The binder covered a broad surface of its target, a Knr4/Smi1-like domain-containing protein from Bacteroides sp. 1_1_14. That surface comprised an exposed strand near the N terminus, the C-terminal tail, and a hydrophobic patch bordered by charged residues. All structures and binding effects described here were inferred by computation, and none was observed experimentally.

Target sequence: MDRVEINAFFPIKERTNAFETIEVIAKDIWSRNLMPCNLLPFAMDSGGNYYALNLKNKKIYYYLTDEWDENASREYNFETNTRYIAQSFNYFINHFIEEEE

Starting binder, a 64-residue minibinder: RRRYRVRYAGAADEEEVDERELENLGRAIEDAADKIERNGITDPEDIVEVLREVFDEAARRAAQ

Predicted complex (target, then binder):
Amino acid sequence: MDRVEINAFFPIKERTNAFETIEVIAKDIWSRNLMPCNLLPFAMDSGGNYYALNLKNKKIYYYLTDEWDENASREYNFETNTRYIAQSFNYFINHFIEEEE
Amino acid sequence: RRRYRVRYAGAADEEEVDERELENLGRAIEDAADKIERNGITDPEDIVEVLREVFDEAARRAAQ
Repeated sequence: MDRVEINAFFPIKERTNAFETIEVIAKDIWSRNLMPCNLLPFAMDSGGNYYALNLKNKKIYYYLTDEWDENASREYNFETNTRYIAQSFNYFINHFIEEEE
Repeated sequence: RRRYRVRYAGAADEEEVDERELENLGRAIEDAADKIERNGITDPEDIVEVLREVFDEAARRAAQ
């Protein structure tokens, strides 16, 4: 099972300095139609793509933000840019994230 | 307690994330997903409001 590259997690509440929480990130992304609103972004890689939880099934997906086909429907792009990763958040953190030891 | 080779976005000192913090984050977003689905919420502004509510509760529980 391949590892995934994660640059950062979005926290659920503000930390010491100015930062973006999951709710702030989701609000911005959904308002810009970059991602369907049934995908909740909780982390990102160094390339600007997102890891998200699907609000309907709680599975984990990877979302490509720079693969938009202007000749296709919004729905087609949303589906095409969504890639399945893991069956749950717990599975994701235990099998895909590199430990610091 | 395990530590992971990741950080929180926007943290000034790029703090490492530990296992307990990730488990709390995961529980919070799954609780939000359950509430959103249970209540048939589909409008993104309403989803954000549920996120805020659930995340506020999760933060209170972590502070106890």

The binder's first strand and the following loop ran along the target's tail and its strand around F9. The binder's first helix lay against target L40, F42, L53 and F89, and its second against target I12, E23 and W30. Each candidate was compared with the parent, the best design at that point.

The first candidate combined R3K and V6Y in the binder's first strand. R3 had hydrogen-bonded to target E100 through the backbone, and V6 had rested against target I6 and F9. On this prediction, the pair would make binding no different, so the parent stayed. K3 kept the backbone bond, which needs no particular side chain. Y6 additionally reached target I97 and E98, hydrogen-bonding to the backbone of the latter, without evident benefit.

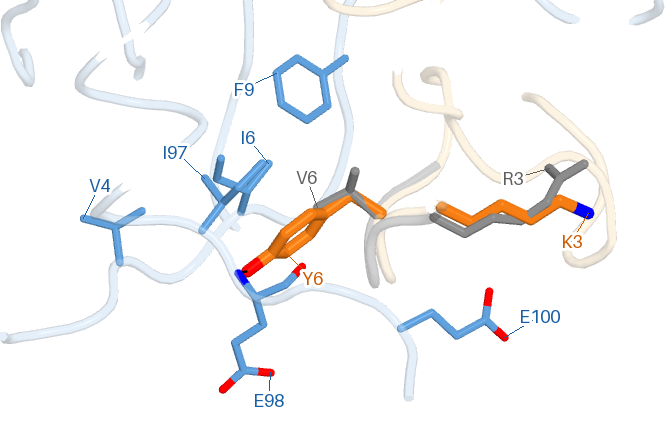
Binder V6Y and R3K near target I6, F9, I97, E98 and E100, with old side chains gray, new ones orange and target residues blue. These views use one predicted model apiece and draw its polar contacts as dashes; the discussion ignores those that don't recur across predictions.

Y4H replaced a tyrosine of the same strand that had lain against target I97 and E99. With histidine introduced, binding was expected to stay about the same. H4 held on to I97 but not E99, suggesting that a smaller aromatic ring could supply the packing needed here.

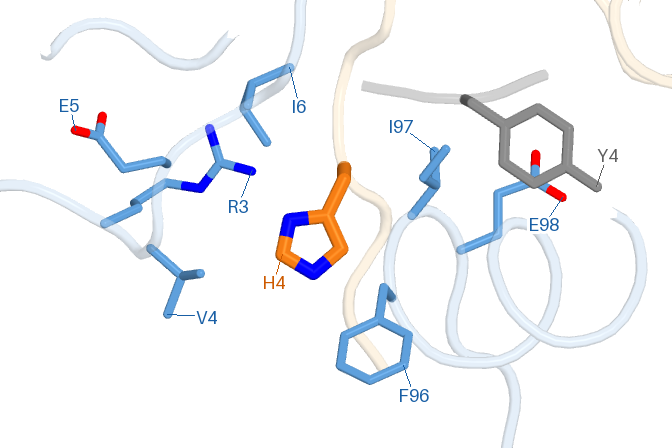
Binder Y4H near target I6, F96, I97 and E98, with the old binder laid onto the new pose.

D34H changed an aspartate on the first helix that had touched target K58 and formed a salt bridge with it. The substitution appeared inconsequential for predicted binding. H34 only grazed K58, and the bridge from binder E37 to target K56 also disappeared. These ion pairs probably contributed little, as is common when water competes for the charges.

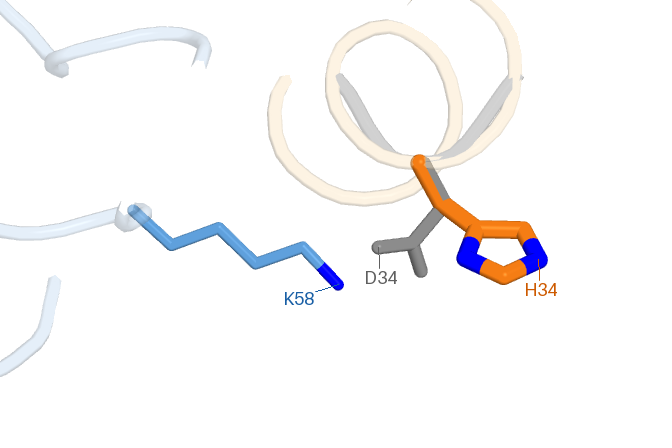
Binder D34H beside target K58.

D56S, on the second helix, replaced an aspartate that had leaned on target K13 and paired with its charge. In the model, this change left binding as it was. The short serine made no lasting contact with the target, so this salt bridge also seemed dispensable.

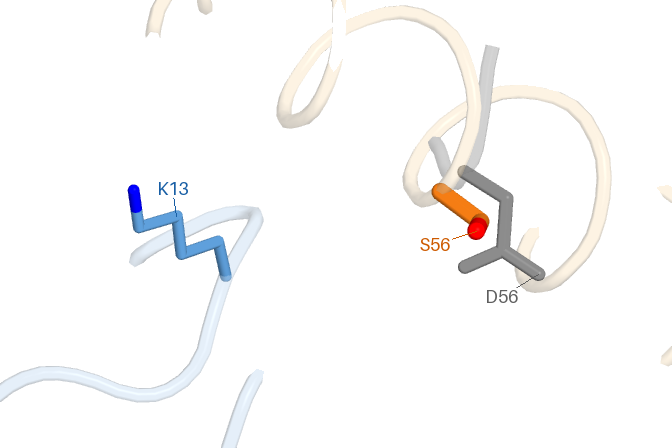
Binder D56S beside target K13.

E15D and F55M came together. E15, in the binder's second strand, had formed a salt bridge with target R15, while F55, on the second helix, had covered target I12 and I22. The prediction made binding neither stronger nor weaker. D15 kept the bridge despite its shorter reach, and M55 touched I12 but not I22. Preserving the charge at one site and the nonpolar character at the other may have been enough.

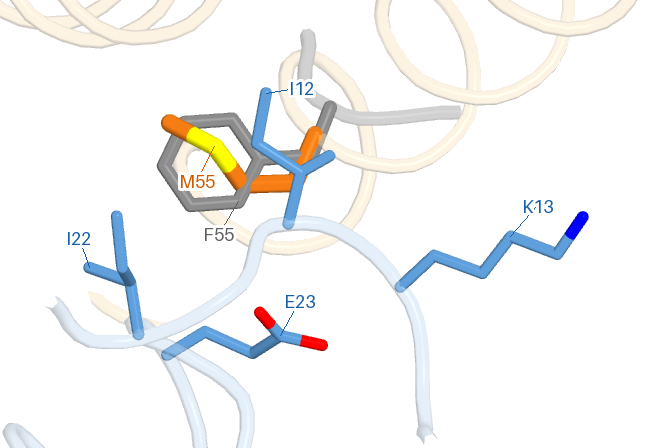
Binder F55M near target I12, K13, I22 and E23.

L22K put a charge on the first helix, where leucine had nestled against target F9 and I93. With lysine in place, predicted binding stayed about level. K22 touched the same residues, presumably through its hydrocarbon stem. The pose shifted, however: binder R7 lost its backbone bond to target F9, and binder Y8 left target P11 and R15.

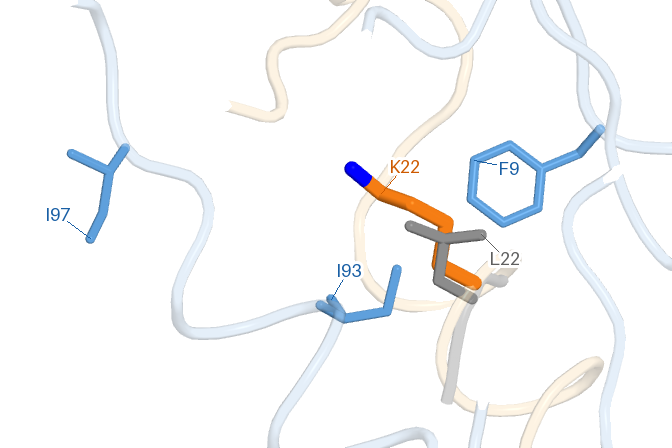
Binder L22K near target F9, I93 and I97.

A9S altered the loop after the first strand, where alanine had made a backbone hydrogen bond with target F9 and touched target F10. It appeared to matter little for computed binding. S9 merely brushed target A8 and F9. The contacts did not explain why losing the backbone bond cost so little.

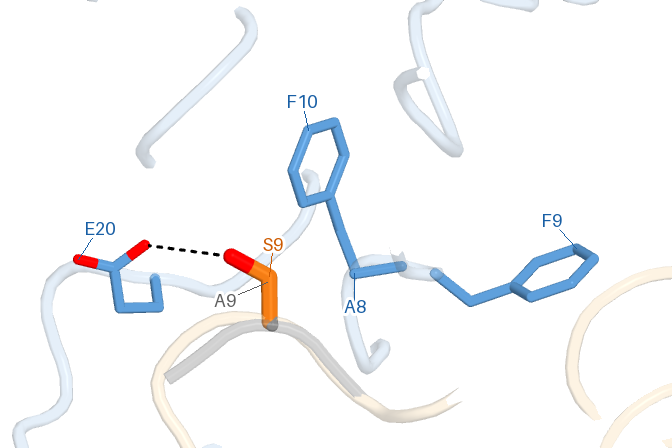
Binder A9S near target A8, F9, F10 and E20.

The next candidate paired A28M with F55E. Binder A28, on the first helix, had touched target I12, and F55 had covered I12 and I22. Together they left modelled binding essentially unchanged. M28 stayed on I12. E55 touched I12 and K13 and hydrogen-bonded to the K13 backbone, but sat near the like charge of target E23. Gains and losses may have cancelled, or position 55 may simply have been permissive.

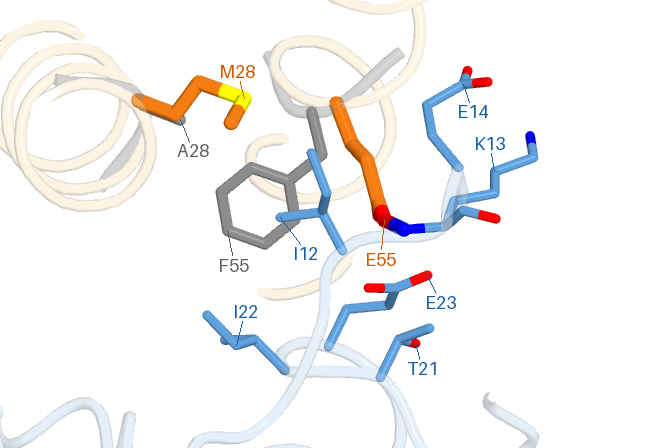
Binder F55E and A28M near target I12, K13, I22 and E23.

R52H replaced an arginine on the second helix that had lain against target E23 in a salt bridge. On this prediction, histidine would make no real difference to binding. H52 still touched E23 and now hydrogen-bonded to it, which plausibly stood in for the ion pair.

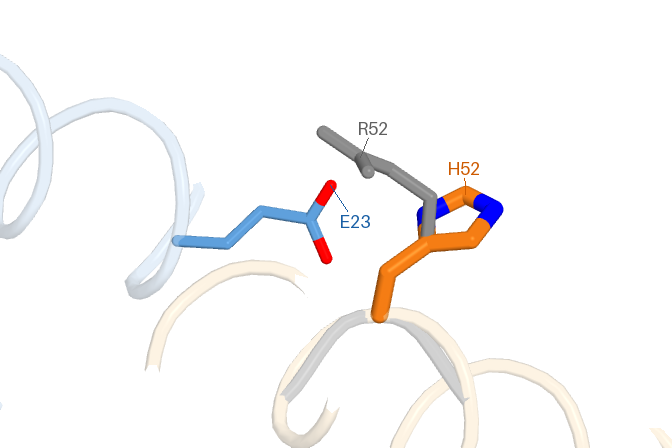
Binder R52H beside target E23.

I29L exchanged isomers on the first helix, where isoleucine had sat among target L40, F42, L53 and F89. With leucine introduced, binding was predicted to improve, and this candidate became the parent. L29 had the same neighbours. Leucine branches farther from the backbone and favors helices more, so it may have fitted the hydrophobic patch with less strain. Elsewhere, binder R7 and A11 gained hydrogen bonds to the backbone of target N7 and N17, respectively.

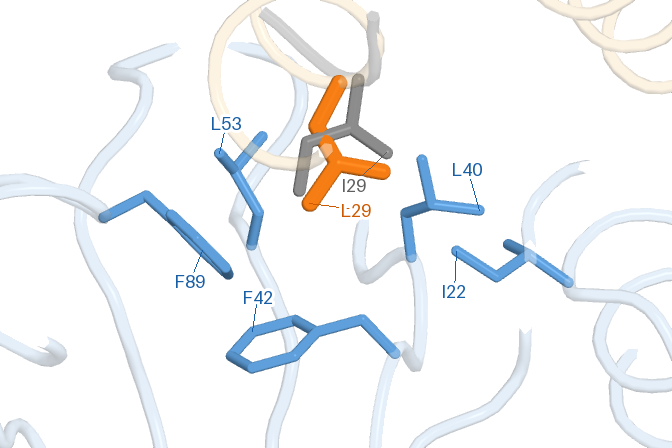
Binder I29L among target I22, L40, F42, L53 and F89.

E15S and G26V were then made on the I29L parent. Binder E15 had paired with target R15, and G26, on the first helix, had scarcely reached target F89. The combination appeared severely detrimental to predicted binding and was dropped. S15 had no stable target contact, while V26 pressed against F89 and I93, and binder R2 and R7 lost hydrogen bonds to the target. Valine may have crowded a close approach, or the missing charge may have mattered; the two effects could not be separated.

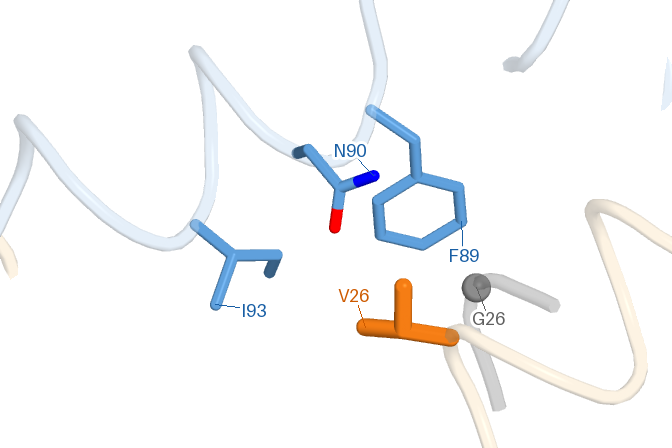
Binder G26V near target F89, N90 and I93.

D34Q returned to the binder aspartate that still formed a salt bridge with target K58. The neutral amide left computed binding where it was. Q34 hardly met K58, which agreed with the histidine result in suggesting that this charge was optional.

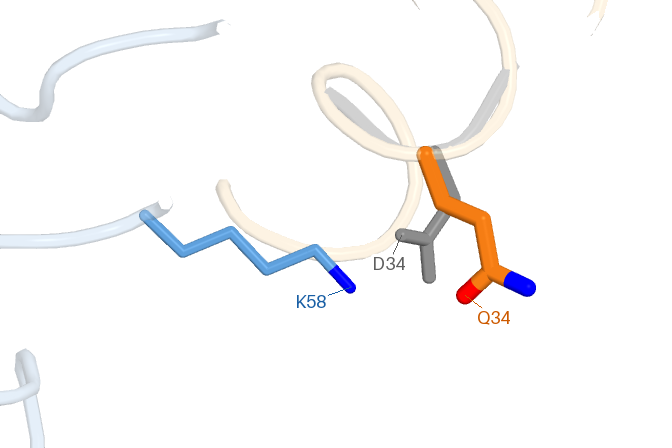
Binder D34Q beside target K58.

A33P and E37D both changed the first helix. A33 had rested against target L55 and K58, and E37 had formed a salt bridge with target K56. On this prediction, the pair would make binding much weaker, so it was not kept. P33 retained alanine's neighbours, D37 made no persistent contact, and binder L29 lost target L40. Proline cannot donate a helical backbone hydrogen bond and may have distorted the helix. It seemed the likelier cause, since the K56 bridge had vanished harmlessly with D34H, but neither substitution was tested alone.

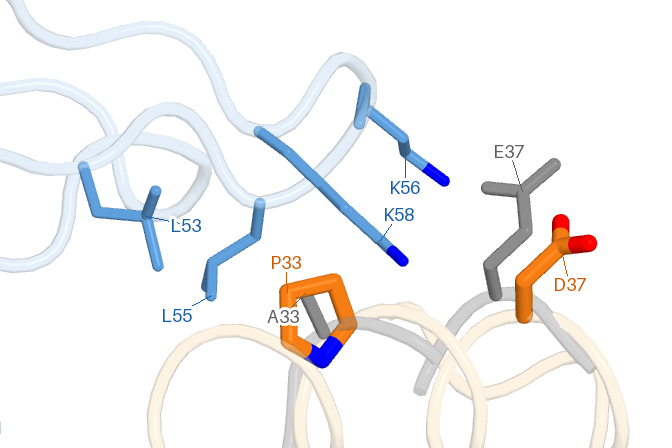
Binder A33P and E37D near target L53, L55, K56 and K58.

Y4R revisited the first-strand tyrosine, which in this parent lay against target I93, I97, E98 and E99. With arginine introduced, binding was expected to weaken, and the parent was retained. R4 still touched I93 and I97 and hydrogen-bonded to N94 and the I93 backbone, but binder R2 lost its own bond to N94. Given that histidine had been tolerated earlier, a ring probably suited this spot better than a flexible, charged chain.

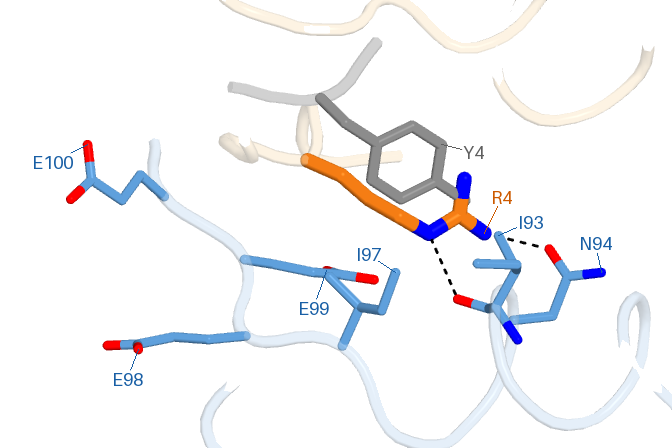
Binder Y4R near target I93, N94, I97, E98 and E99.

E23A trimmed a glutamate on the binder's first helix that had only skimmed target N90. It appeared neutral for predicted binding. Binder A23 made no sustained contact with the target, consistent with a position at the margin of the interface.

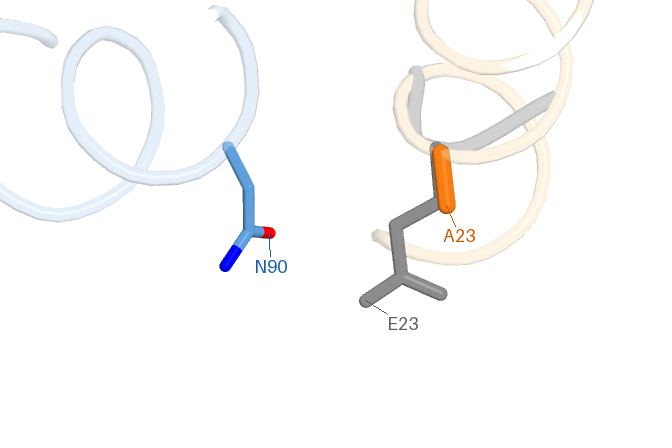
Binder E23A beside target N90.

Y8W and A11D both lay in the loop after the first strand. Y8 had touched target F9, P11 and R15, and A11 had made a backbone hydrogen bond with target N17. In the model, the pair strengthened binding, and it joined I29L in the new parent. W8 kept the tyrosine's partners and added target F10. D11 traded the backbone bond for a salt bridge with R15, while binder E21 lost its bridge to that arginine. The broader ring, the new acid or both could have been responsible.

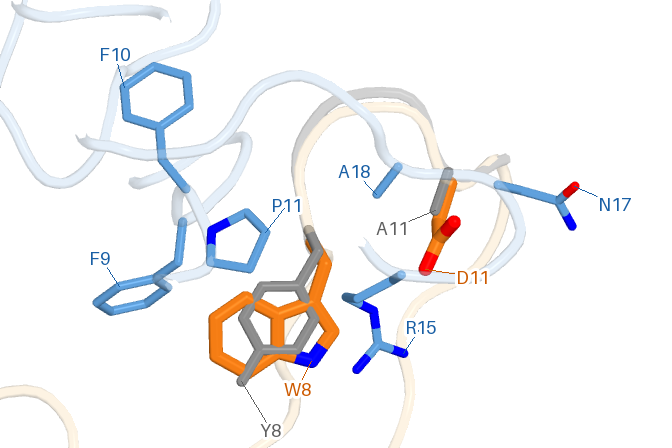
Binder Y8W and A11D near target F9, F10, P11, R15 and N17.

R7V and E15L followed. Binder R7 had lain along target N7 and A8, hydrogen-bonding to the backbone of N7 and F9, and E15 had paired with target R15. On this prediction, the two would make binding far weaker, and they were discarded. The pose moved, V7 made a backbone bond with target I6 instead, and L15 had no consistent contact. Binder R2 also lost contacts with target N94 and E99. The strand may have slipped out of alignment, though the lost acid could also have contributed.

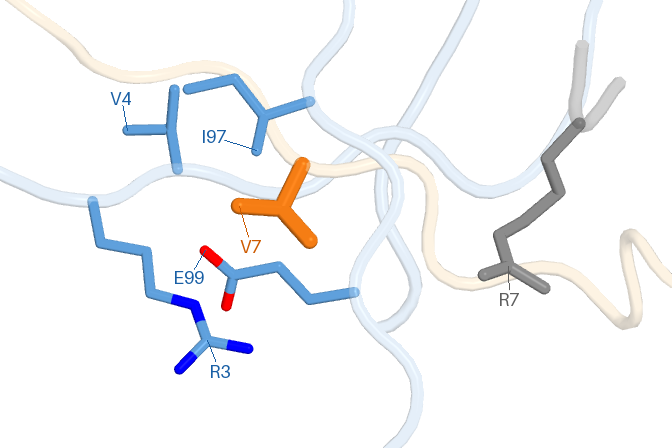
Binder R7V near target R3, V4, I97 and E99, with the old binder laid onto the new pose.

V6L and A9F enlarged residues in the first strand and its loop. Binder V6 had touched target F9, while A9 had bonded to the backbone of that residue and touched target F10. With both introduced, predicted binding fell sharply, so the parent stood. L6 added target I6 and I97, and the new phenylalanine kept the backbone bond while reaching target A8, F10, I25 and M44. Yet binder R2 and R7 lost hydrogen bonds to the backbone of target N94 and N7. Since position 6 had earlier accepted tyrosine, bulk at position 9 was the more plausible, though unproven, cause.

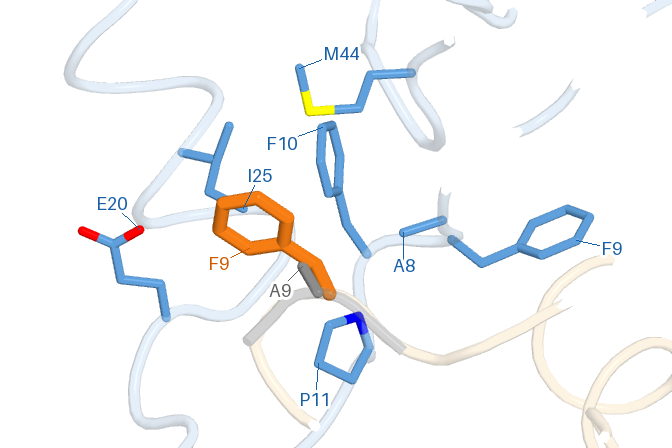
Binder A9F near target A8, F9, F10, I25 and M44.

The best design overall carried I29L, Y8W and A11D. It was predicted to bind far better than the starting binder, with a confidently modelled interface.

Final binder: RRRYRVRWAGDADEEEVDERELENLGRALEDAADKIERNGITDPEDIVEVLREVFDEAARRAAQ

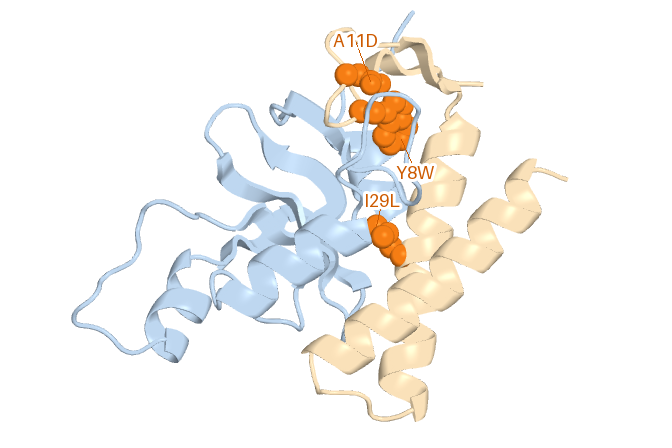
The final complex, with the target pale blue, the binder pale orange and side chains that differ from the start shown as orange spheres.

Taken together, the predictions favored a binder with leucine at position 29, seated among target L40, F42, L53 and F89, and a strand and loop fitted closely along the target's tail and F9. In that stretch they favored an aromatic ring at binder position 4 against target I97, arginine retained at 7, and a small residue at 9. Tryptophan at 8 and aspartate at 11, judged only as a pair, suited target F9, F10, P11 and R15. An acid at binder position 15 also looked worth keeping, although it was never removed alone. The nonpolar binder residues P44, I47, V48 and L51 covered target W30 but went untested.

The salt bridges from binder positions 34, 52 and 56 seemed optional, and positions 22, 23 and 55 tolerated change. The predictions argued against arginine at 4 and, less certainly because each came with another substitution, against valine at 7 or 26, phenylalanine at 9 and proline at 33. Added contacts did not in themselves improve predicted binding, and the models favored side chains that fitted without displacing the rest of the interface.